How can a binder grip a surface where nonpolar side chains lie among glutamates and glutamines? This site, formed mainly by helices and a loop of an RNA-binding protein from Pseudomonadota, poses that problem: covering its greasy parts can cost the polar neighbours their water.

Target sequence: MDVKQQQKLKAQAHSLKPVVLMGEKGLTENVILEIDLALASHQLIKVKVGRLPKEEKQQIASEITQATRSELVQIIGNILVLYRRNPNKEKI

Starting nanobody (VHH): QLQLVESGGGLVQAGGSMRLSCAASGSVNYFNFGWHRQAPGKQRELVAAIKSDGTYYDDSVKGRFTISRDNTKNTVYLQMNSLKVEDTAVYYCARLGVLGLRPSYWGQGTQVTVSS

The predicted pose of the binder on its target:
């Protein structure tokens, strides 16, 4: 993802509400499935994670992006902003 | 960065018990962890895994080994009971990915030797 696309996605994400919540069980296969379905539907989503050290949030983002073949746009506090193009939907 | 340090290995007689510990430099509650072992001349194999929502055991250890974790100590354990000579191996702690339990970080290993 180039810098211009990333900045556009950050701007588009600003008003979004999280659509997936990572609960007390943490990163599970069910959470991955929810993220995958949400990315297919919306292409750009927010995932709320728990209060964790910065390094742990980065590792969770890495696990998610690898498992869902998505890209991390940014981390804001306890929110991950994820993007995955769906070719069957309009470009955002 | 994440470090994994195993301890608790050594020499034990067949039929005996031993507990391995894996001290992690980060939280163990939100990630998957596994114990693998490598016997001489064999490939490293997953023996037990603790996932955020469950556990896995290889059939060769099911009912004898128990994986657990203590999030307050950032430590993963492997309790090994009814040990057999075939359990002799270097045991490695690993952090595993959410899909396919793919290892991404390894400890240095701890030797377990079961004598008859």
């Amino acid at each position: 993802m180039d810098v211009k696309q990333q900045q556009k996605l950050k701007a588009q994400a600003h008003s979004l509400k999280p659509v997936v919540l990572m609960g007390e069980k943490g990163l599970t296969e069910n959470v991955i499935l929810e993220i995958d379905l949400a990315l297919a539907s919306h292409q750009l989503i927010k995932v709320k994670v728990g209060r964790l050290p910065k390094e742990e949030k980065q590792q969770i983002a890495s696990e998610i992006t690898q498992a869902t073949r998505s890209e991390l746009v940014q981390i804001i506090g306890n929110i991950l902003v994820l993007y995955r193009r769906n070719p069957n939907k309009e470009k955002i | 960065q994440l470090q994994l340090v195993e301890s608790g290995g050594g020499l034990v007689q067949a039929g005996g018990s031993m507990r391995l510990s894996c001290a992690a430099s980060g939280s163990v509650n939100y990630f998957n962890f596994g114990w693998h072992r490598q016997a001489p001349g064999k490939q490293r194999e997953l023996v037990a895994a603790i996932k955020s929502d469950g556990t896995y055991y290889d059939d060769s250890v099911k009912g004898r080994f128990t994986i657990s974790r203590d999030n307050t100590k950032n430590t993963v354990y492997l309790q090994m009971n009814s040990l057999k000579v075939e359990d002799t191996a270097v045991y490695y702690c690993a952090r595993l990915g959410v899909l396919g339990l793919r290892p991404s970080y390894w400890g240095q290993g701890t030797q377990v030797t079961v004598s008859s």

Structures and binding effects alike are computed, not measured, and may be mistaken. Numbering runs sequentially along each chain, following no antibody scheme.

Initially, the binder's CDR1 lays Tyr30 against target Gly26 and Leu52, CDR2 meets target Lys25 and Thr28, and CDR3 rests Val98 and Leu99 around target Glu29. Each variant alters the working design, meaning the best binder so far.

Problem: Binder Gly97, in CDR3, grazes target Glu63. Should G97R be considered a gain-of-binding variant?

Solution: Yes, it is predicted to gain binding and becomes the working design. Arg97 forms a salt bridge with Glu63 and a hydrogen bond to target Gln66, while binder Lys51 pairs with target Glu29. Complementing these acids probably helps.

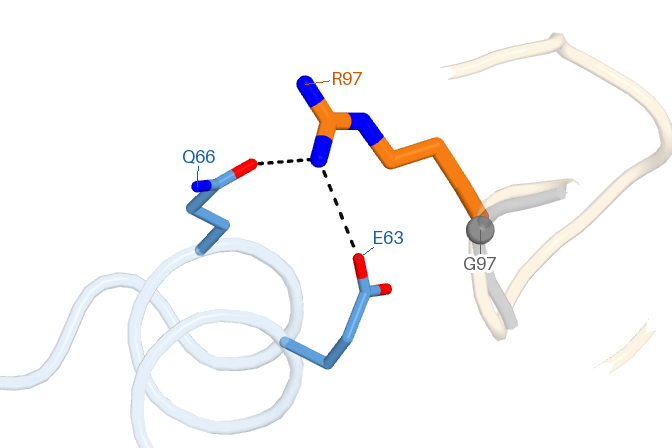
G97R beside target Glu63 and Gln66, with the old side chain gray, the new one orange and target residues blue. Each close-up shows one of several predicted models, with close polar atoms joined by dashes; the description keeps to bonds found in a majority of the models.

Problem: In CDR1, Asn29 brushes target Glu24 and Lys25, and Tyr30 covers target Met22, Gly26 and Leu52. Binder Arg97 engages target Glu63 and Gln66. What is the expected effect of N29R, Y30S and R97L on binding?

Solution: They are expected to diminish it greatly. Arg29 finds no lasting partner, Ser30 only skims the surface, and Leu97 meets Glu63 without pairing charges. Lost aromatic packing and lost salt bridges may both contribute.

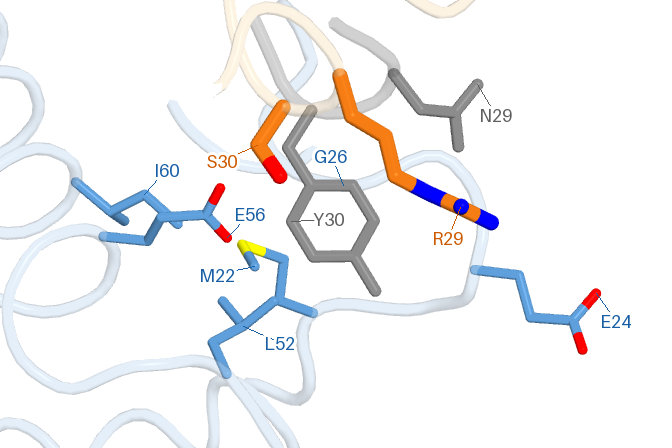
Y30S and N29R amid target residues including Met22, Glu24, Gly26 and Leu52.

Problem: CDR1's Phe33 has no stable target contact, while CDR3's Gly100 and Ser104 graze target Glu29 and Glu63, respectively. Should the combination F33W, G100S and S104T be avoided?

Solution: Yes, predicted binding drops. None of the new residues holds the target, and binder Val98 loses its backbone hydrogen bond to Glu63, suggesting an indirect disturbance of CDR3.

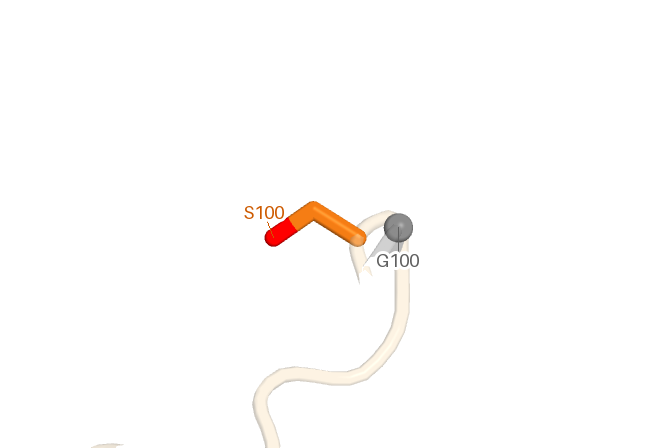
G100S, with no target residue near enough to draw.

Problem: Binder Arg97 bonds with target Glu63 and Gln66. Should R97N be considered a gain-of-binding variant?

Solution: No, it is predicted to lose binding. Asn97 scarcely reaches either partner, and binder Lys51 loses its salt bridge. Asparagine is polar but apparently lacks the length and charge that serve here.

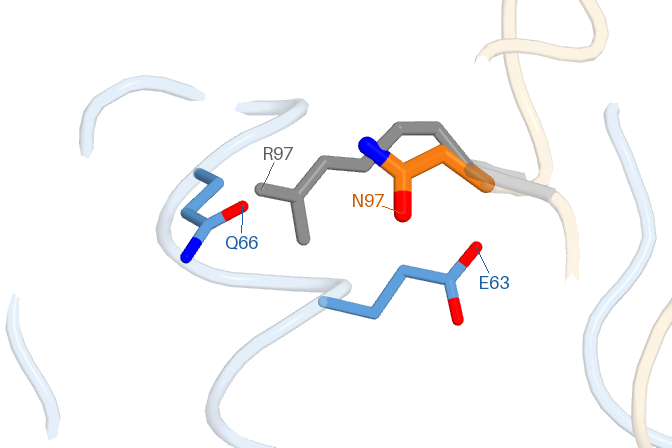
R97N beside target Glu63 and Gln66.

Problem: CDR1's Phe31 rests against target Gln59 and Ile60, both in a helix. Briefly, how is F31M expected to affect binding?

Solution: It is expected to diminish binding. Met31 keeps both contacts and adds target Glu63, but binder Arg95 loses its hydrogen bond to Gln59. A rigid ring may support this patch better than a flexible chain.

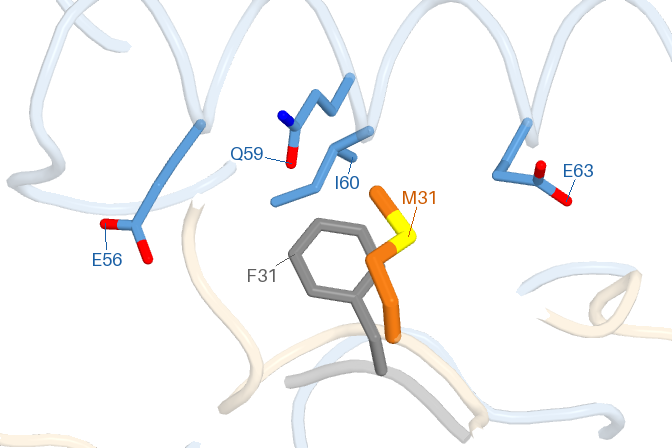
F31M with target Glu56, Gln59, Ile60 and Glu63.

Problem: Binder Ser104 makes only glancing contact with target Glu63. Should S104G be avoided?

Solution: Not necessarily; it is predicted to be neutral, and the working design stands. Gly104 has no steady partner. Binder Gly100 gains a backbone hydrogen bond to target Glu29 while binder Phe31 leaves target Gln59, changes that may cancel.

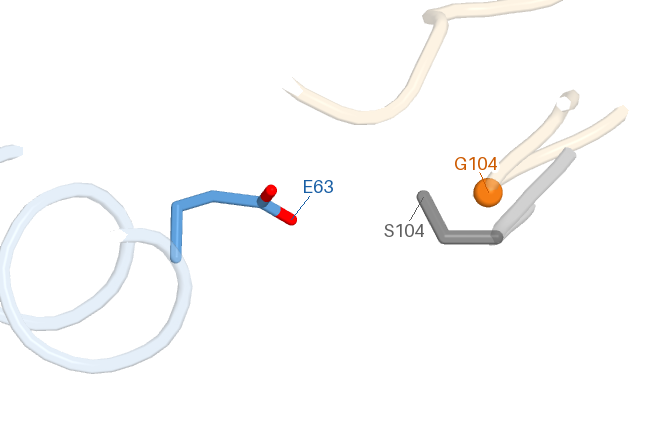
S104G near target Glu63.

Problem: Binder Tyr30 lies against target Met22, Gly26 and Leu52, and binder Arg97 holds target Glu63 and Gln66. Does Y30F with R97L count as a gain-of-binding variant?

Solution: No, modelled binding falls sharply. Phe30 loses Met22, Leu97 trades polar bonds for simple packing, and binder Leu99 leaves target Ile32 and Ala67. Leucine probably suits the acid poorly, though the missing tyrosine hydroxyl may also matter.

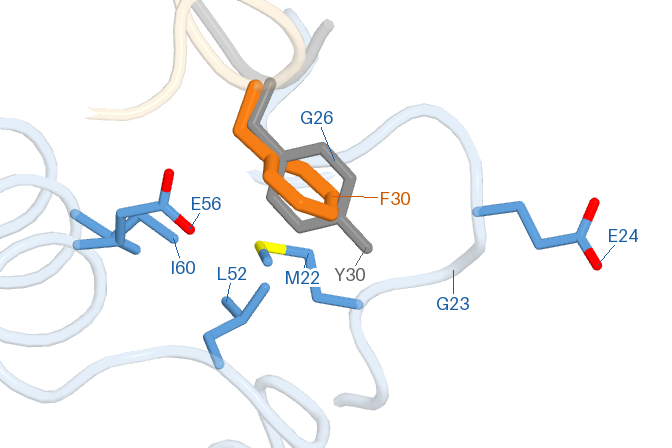
Y30F among target residues including Met22, Gly26 and Leu52.

Problem: CDR3's Val98 nestles against target Leu27 and Ile32, its backbone hydrogen-bonded to target Glu63. What effect on binding is expected from V98N?

Solution: A large loss is expected. Asn98 adds a hydrogen bond to Glu63 but leaves Ile32, and the binder shifts on the target, rearranging other contacts. An amide seems ill suited to this nonpolar patch.

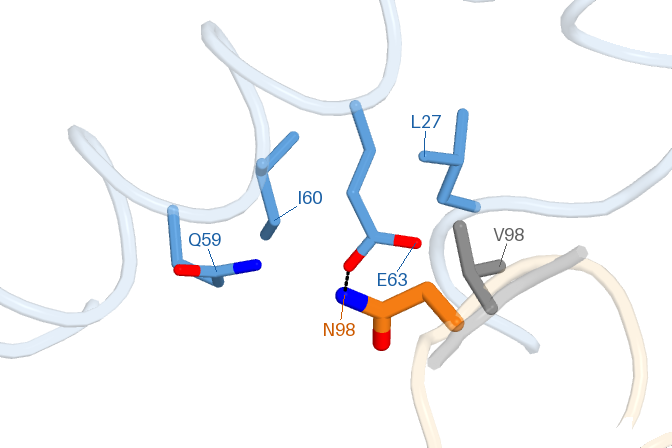
V98N with target Leu27, Gln59, Ile60 and Glu63, the old binder overlaid on the new pose.

Problem: Binder Asn29 skims target Glu24 and Lys25, and CDR2's Ser52 skims target Lys25, Leu27 and Thr28. Should N29R with S52G be avoided?

Solution: No, the pair boosts predicted binding and is carried forward. Both positions still touch only lightly, but binder Phe31 reaches target Glu56, and binder Asn32 and Gly100 hydrogen-bond to target Leu27 and Glu29, respectively. The loops may settle better, though neither substitution can be credited alone.

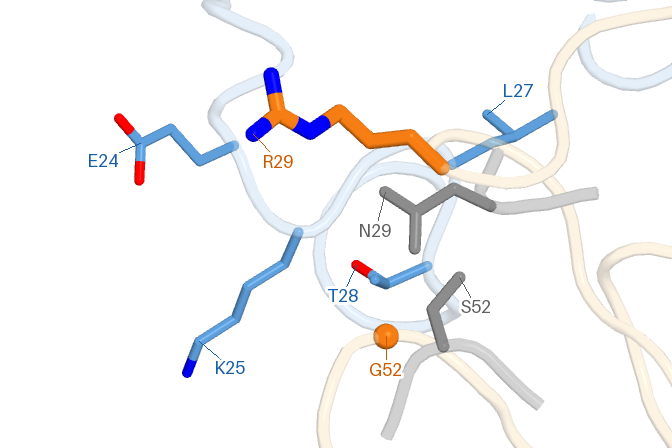
N29R and S52G by target Glu24, Lys25, Leu27 and Thr28.

Problem: In CDR2, Lys51 pairs with target Glu29, and Gly52 brushes target Lys25 and Thr28. CDR3's Leu99 contacts target Glu29, Ile32 and Ala67. Do K51N, G52Q and L99F make a gain-of-binding variant?

Solution: No, predicted binding is far poorer. The binder cannot be placed reliably, so its contacts are unknown. Lost charge and added bulk are plausible causes.

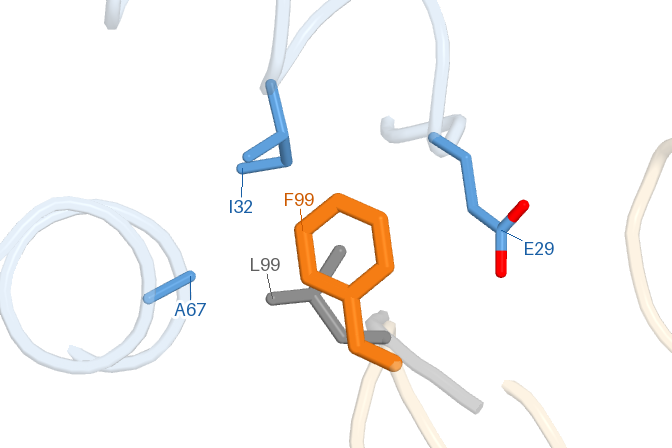
L99F with target Glu29, Ile32 and Ala67.

Problem: Binder Tyr30 covers target Met22, Gly26 and Leu52, and shares a backbone hydrogen bond with target Leu27. In short, what is Y30L expected to do?

Solution: It is expected to diminish binding. Leu30 retains the backbone bond and Leu52 but loses Met22 and Gly26, and the contacts recently gained by binder Phe31, Asn32 and Gly100 disappear. Leucine apparently cannot span what tyrosine does.

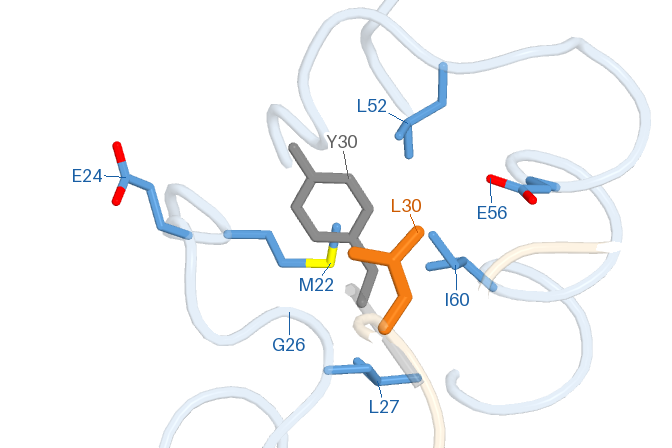
Y30L among target residues including Met22, Gly26, Leu27 and Leu52.

Problem: Binder Tyr30 has those same partners, and binder Arg97 bonds with target Glu63 and Gln66. Should Y30Q with R97A be avoided?

Solution: Yes, computed binding drops steeply. No trustworthy arrangement of the complex emerges, perhaps because CDR1 and CDR3 lose support together.

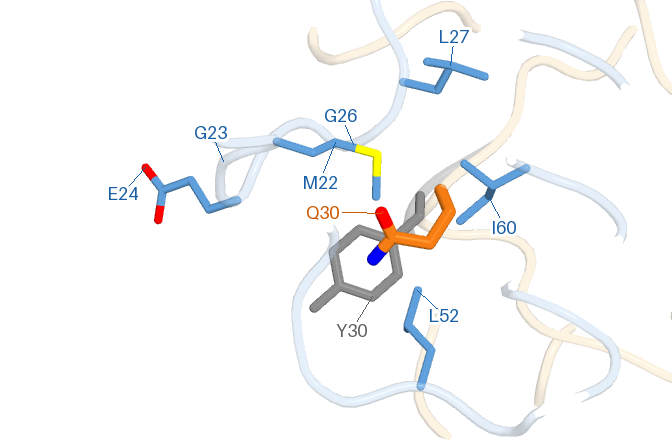
Y30Q near target residues including Met22, Gly26, Leu27 and Leu52.

Problem: CDR1's Asn32 hydrogen-bonds to the backbone of target Leu27. Should N32T be considered a gain-of-binding variant?

Solution: Yes, it gains predicted binding and joins the working design. Thr32 merely grazes Leu27, and binder Ser27 gains a hydrogen bond to target Glu56. Yet binder Arg97 loses its salt bridge, and neighbouring Val98 and Leu99 shed some packing, so the contacts do not explain the gain.

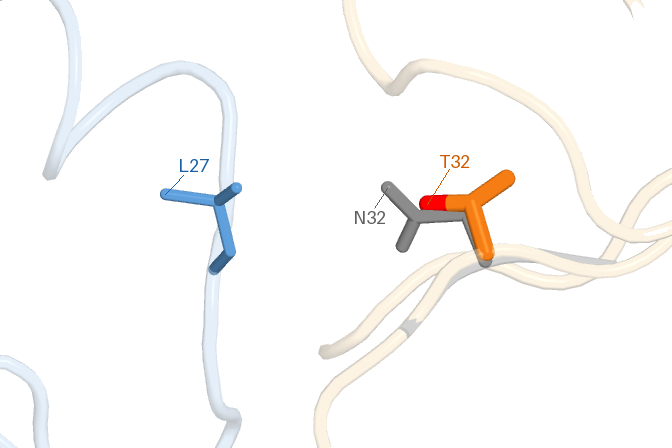
N32T beside target Leu27.

Problem: Binder Phe33 makes no lasting contact with the target. What is the expected effect of F33Y?

Solution: Essentially none is expected, and the variant is not kept. Tyr33 also lacks a steady target partner, which probably leaves its hydroxyl little to contribute.

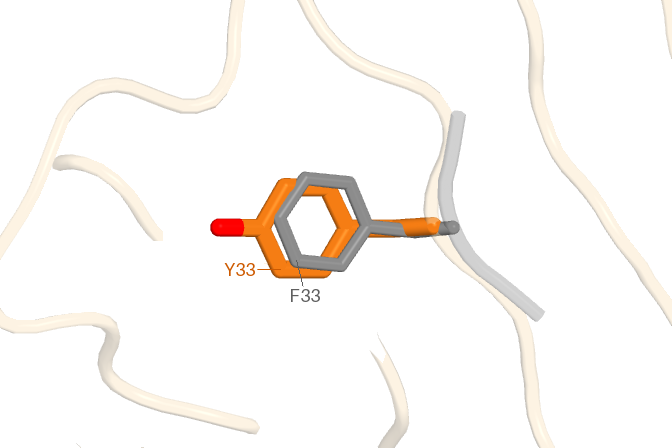
F33Y, with no target residue within drawing range.

Problem: Binder Tyr30 contacts target Met22, Glu24, Gly26, Leu27 and Leu52. Binder Gly52 grazes target Lys25, and binder Leu99 leans on target Glu29 and Ile32. Should the combination Y30M, G52Y and L99W be avoided?

Solution: Yes, predicted binding drops greatly, with no dependable placement of the binder. Removing one fitted ring while adding bulky rings elsewhere may spoil the match in shape.

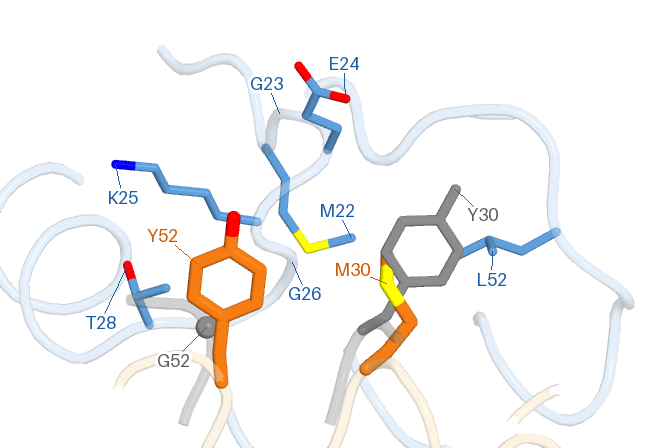
Y30M and G52Y amid target residues including Met22, Lys25, Gly26 and Leu52.

Problem: Binder Val98 now sits against target Thr28 and Ile32, its backbone bonded to target Glu63. Is V98S a gain-of-binding variant?

Solution: No, it is predicted to lose much binding. Ser98 adds hydrogen bonds to Glu63 and the backbone of target Leu27 but gives up valine's packing. As with asparagine, polar bonds seem unable to repay the lost nonpolar contact.

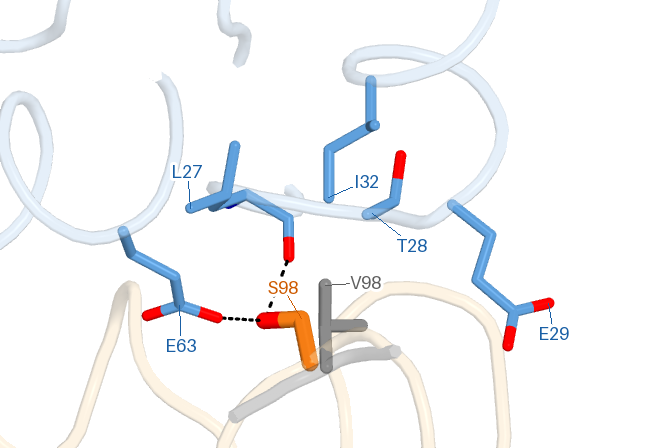
V98S with target Leu27, Thr28, Glu29, Ile32 and Glu63.

Problem: CDR2's Asp53 brushes target Lys25 and Asn30, while binder Phe33 and Gly100 have no steady target partners. What are F33Y, D53S and G100S expected to do to binding?

Solution: They are expected to enhance it, and all are kept. Ser53 rests on target Thr28 and hydrogen-bonds to target Glu29, while Tyr33 and Ser100 make no lasting target contact. Removing a negative charge near Glu29 plausibly helps, although D53S is never tested alone.

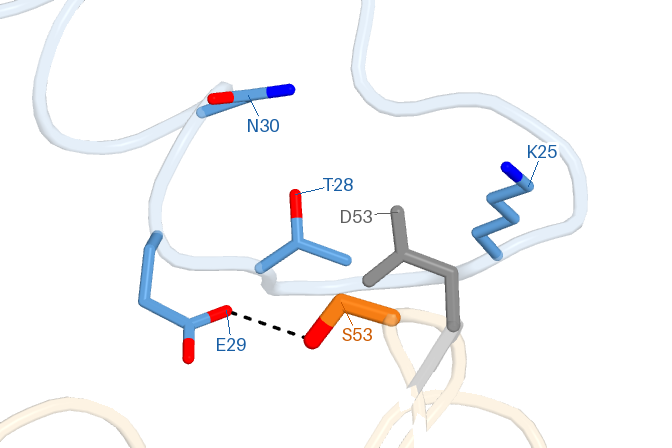
D53S with target Lys25, Thr28, Glu29 and Asn30.

The best design overall carries N29R, N32T, F33Y, S52G, D53S, G97R and G100S. It is predicted to bind far better than the start, with a confidently modelled interface.

Final sequence: QLQLVESGGGLVQAGGSMRLSCAASGSVRYFTYGWHRQAPGKQRELVAAIKGSGTYYDDSVKGRFTISRDNTKNTVYLQMNSLKVEDTAVYYCARLRVLSLRPSYWGQGTQVTVSS

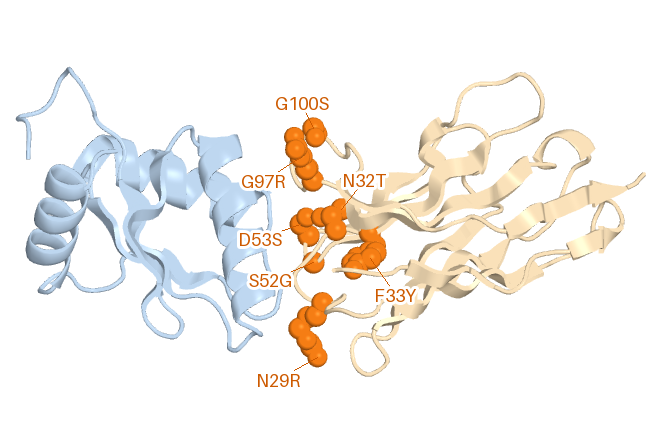
The final complex, target pale blue and binder pale orange, with side chains that differ from the start as orange spheres.

The predictions favor aromatic residues in CDR1: Tyr30 across target Met22, Gly26 and Leu52, and Phe31 against target Glu56 and Ile60. In CDR3 they favor nonpolar Val98 by target Leu27 and Thr28. Binder Leu99 also lines the interface, though larger rings there are tested only in combinations.

Around this core, they favor positive or hydrogen-bonding partners for the target's polar groups: binder Lys51 and Ser53 for Glu29, Ser27 for Glu56, Arg95 for Gln59, and Arg97 for Glu63, even though that last salt bridge does not persist. They argue against polar residues at binder position 98, removing the rings at 30 or 31, shortening Arg97 and, less certainly, adding bulk at 52 and 99 together.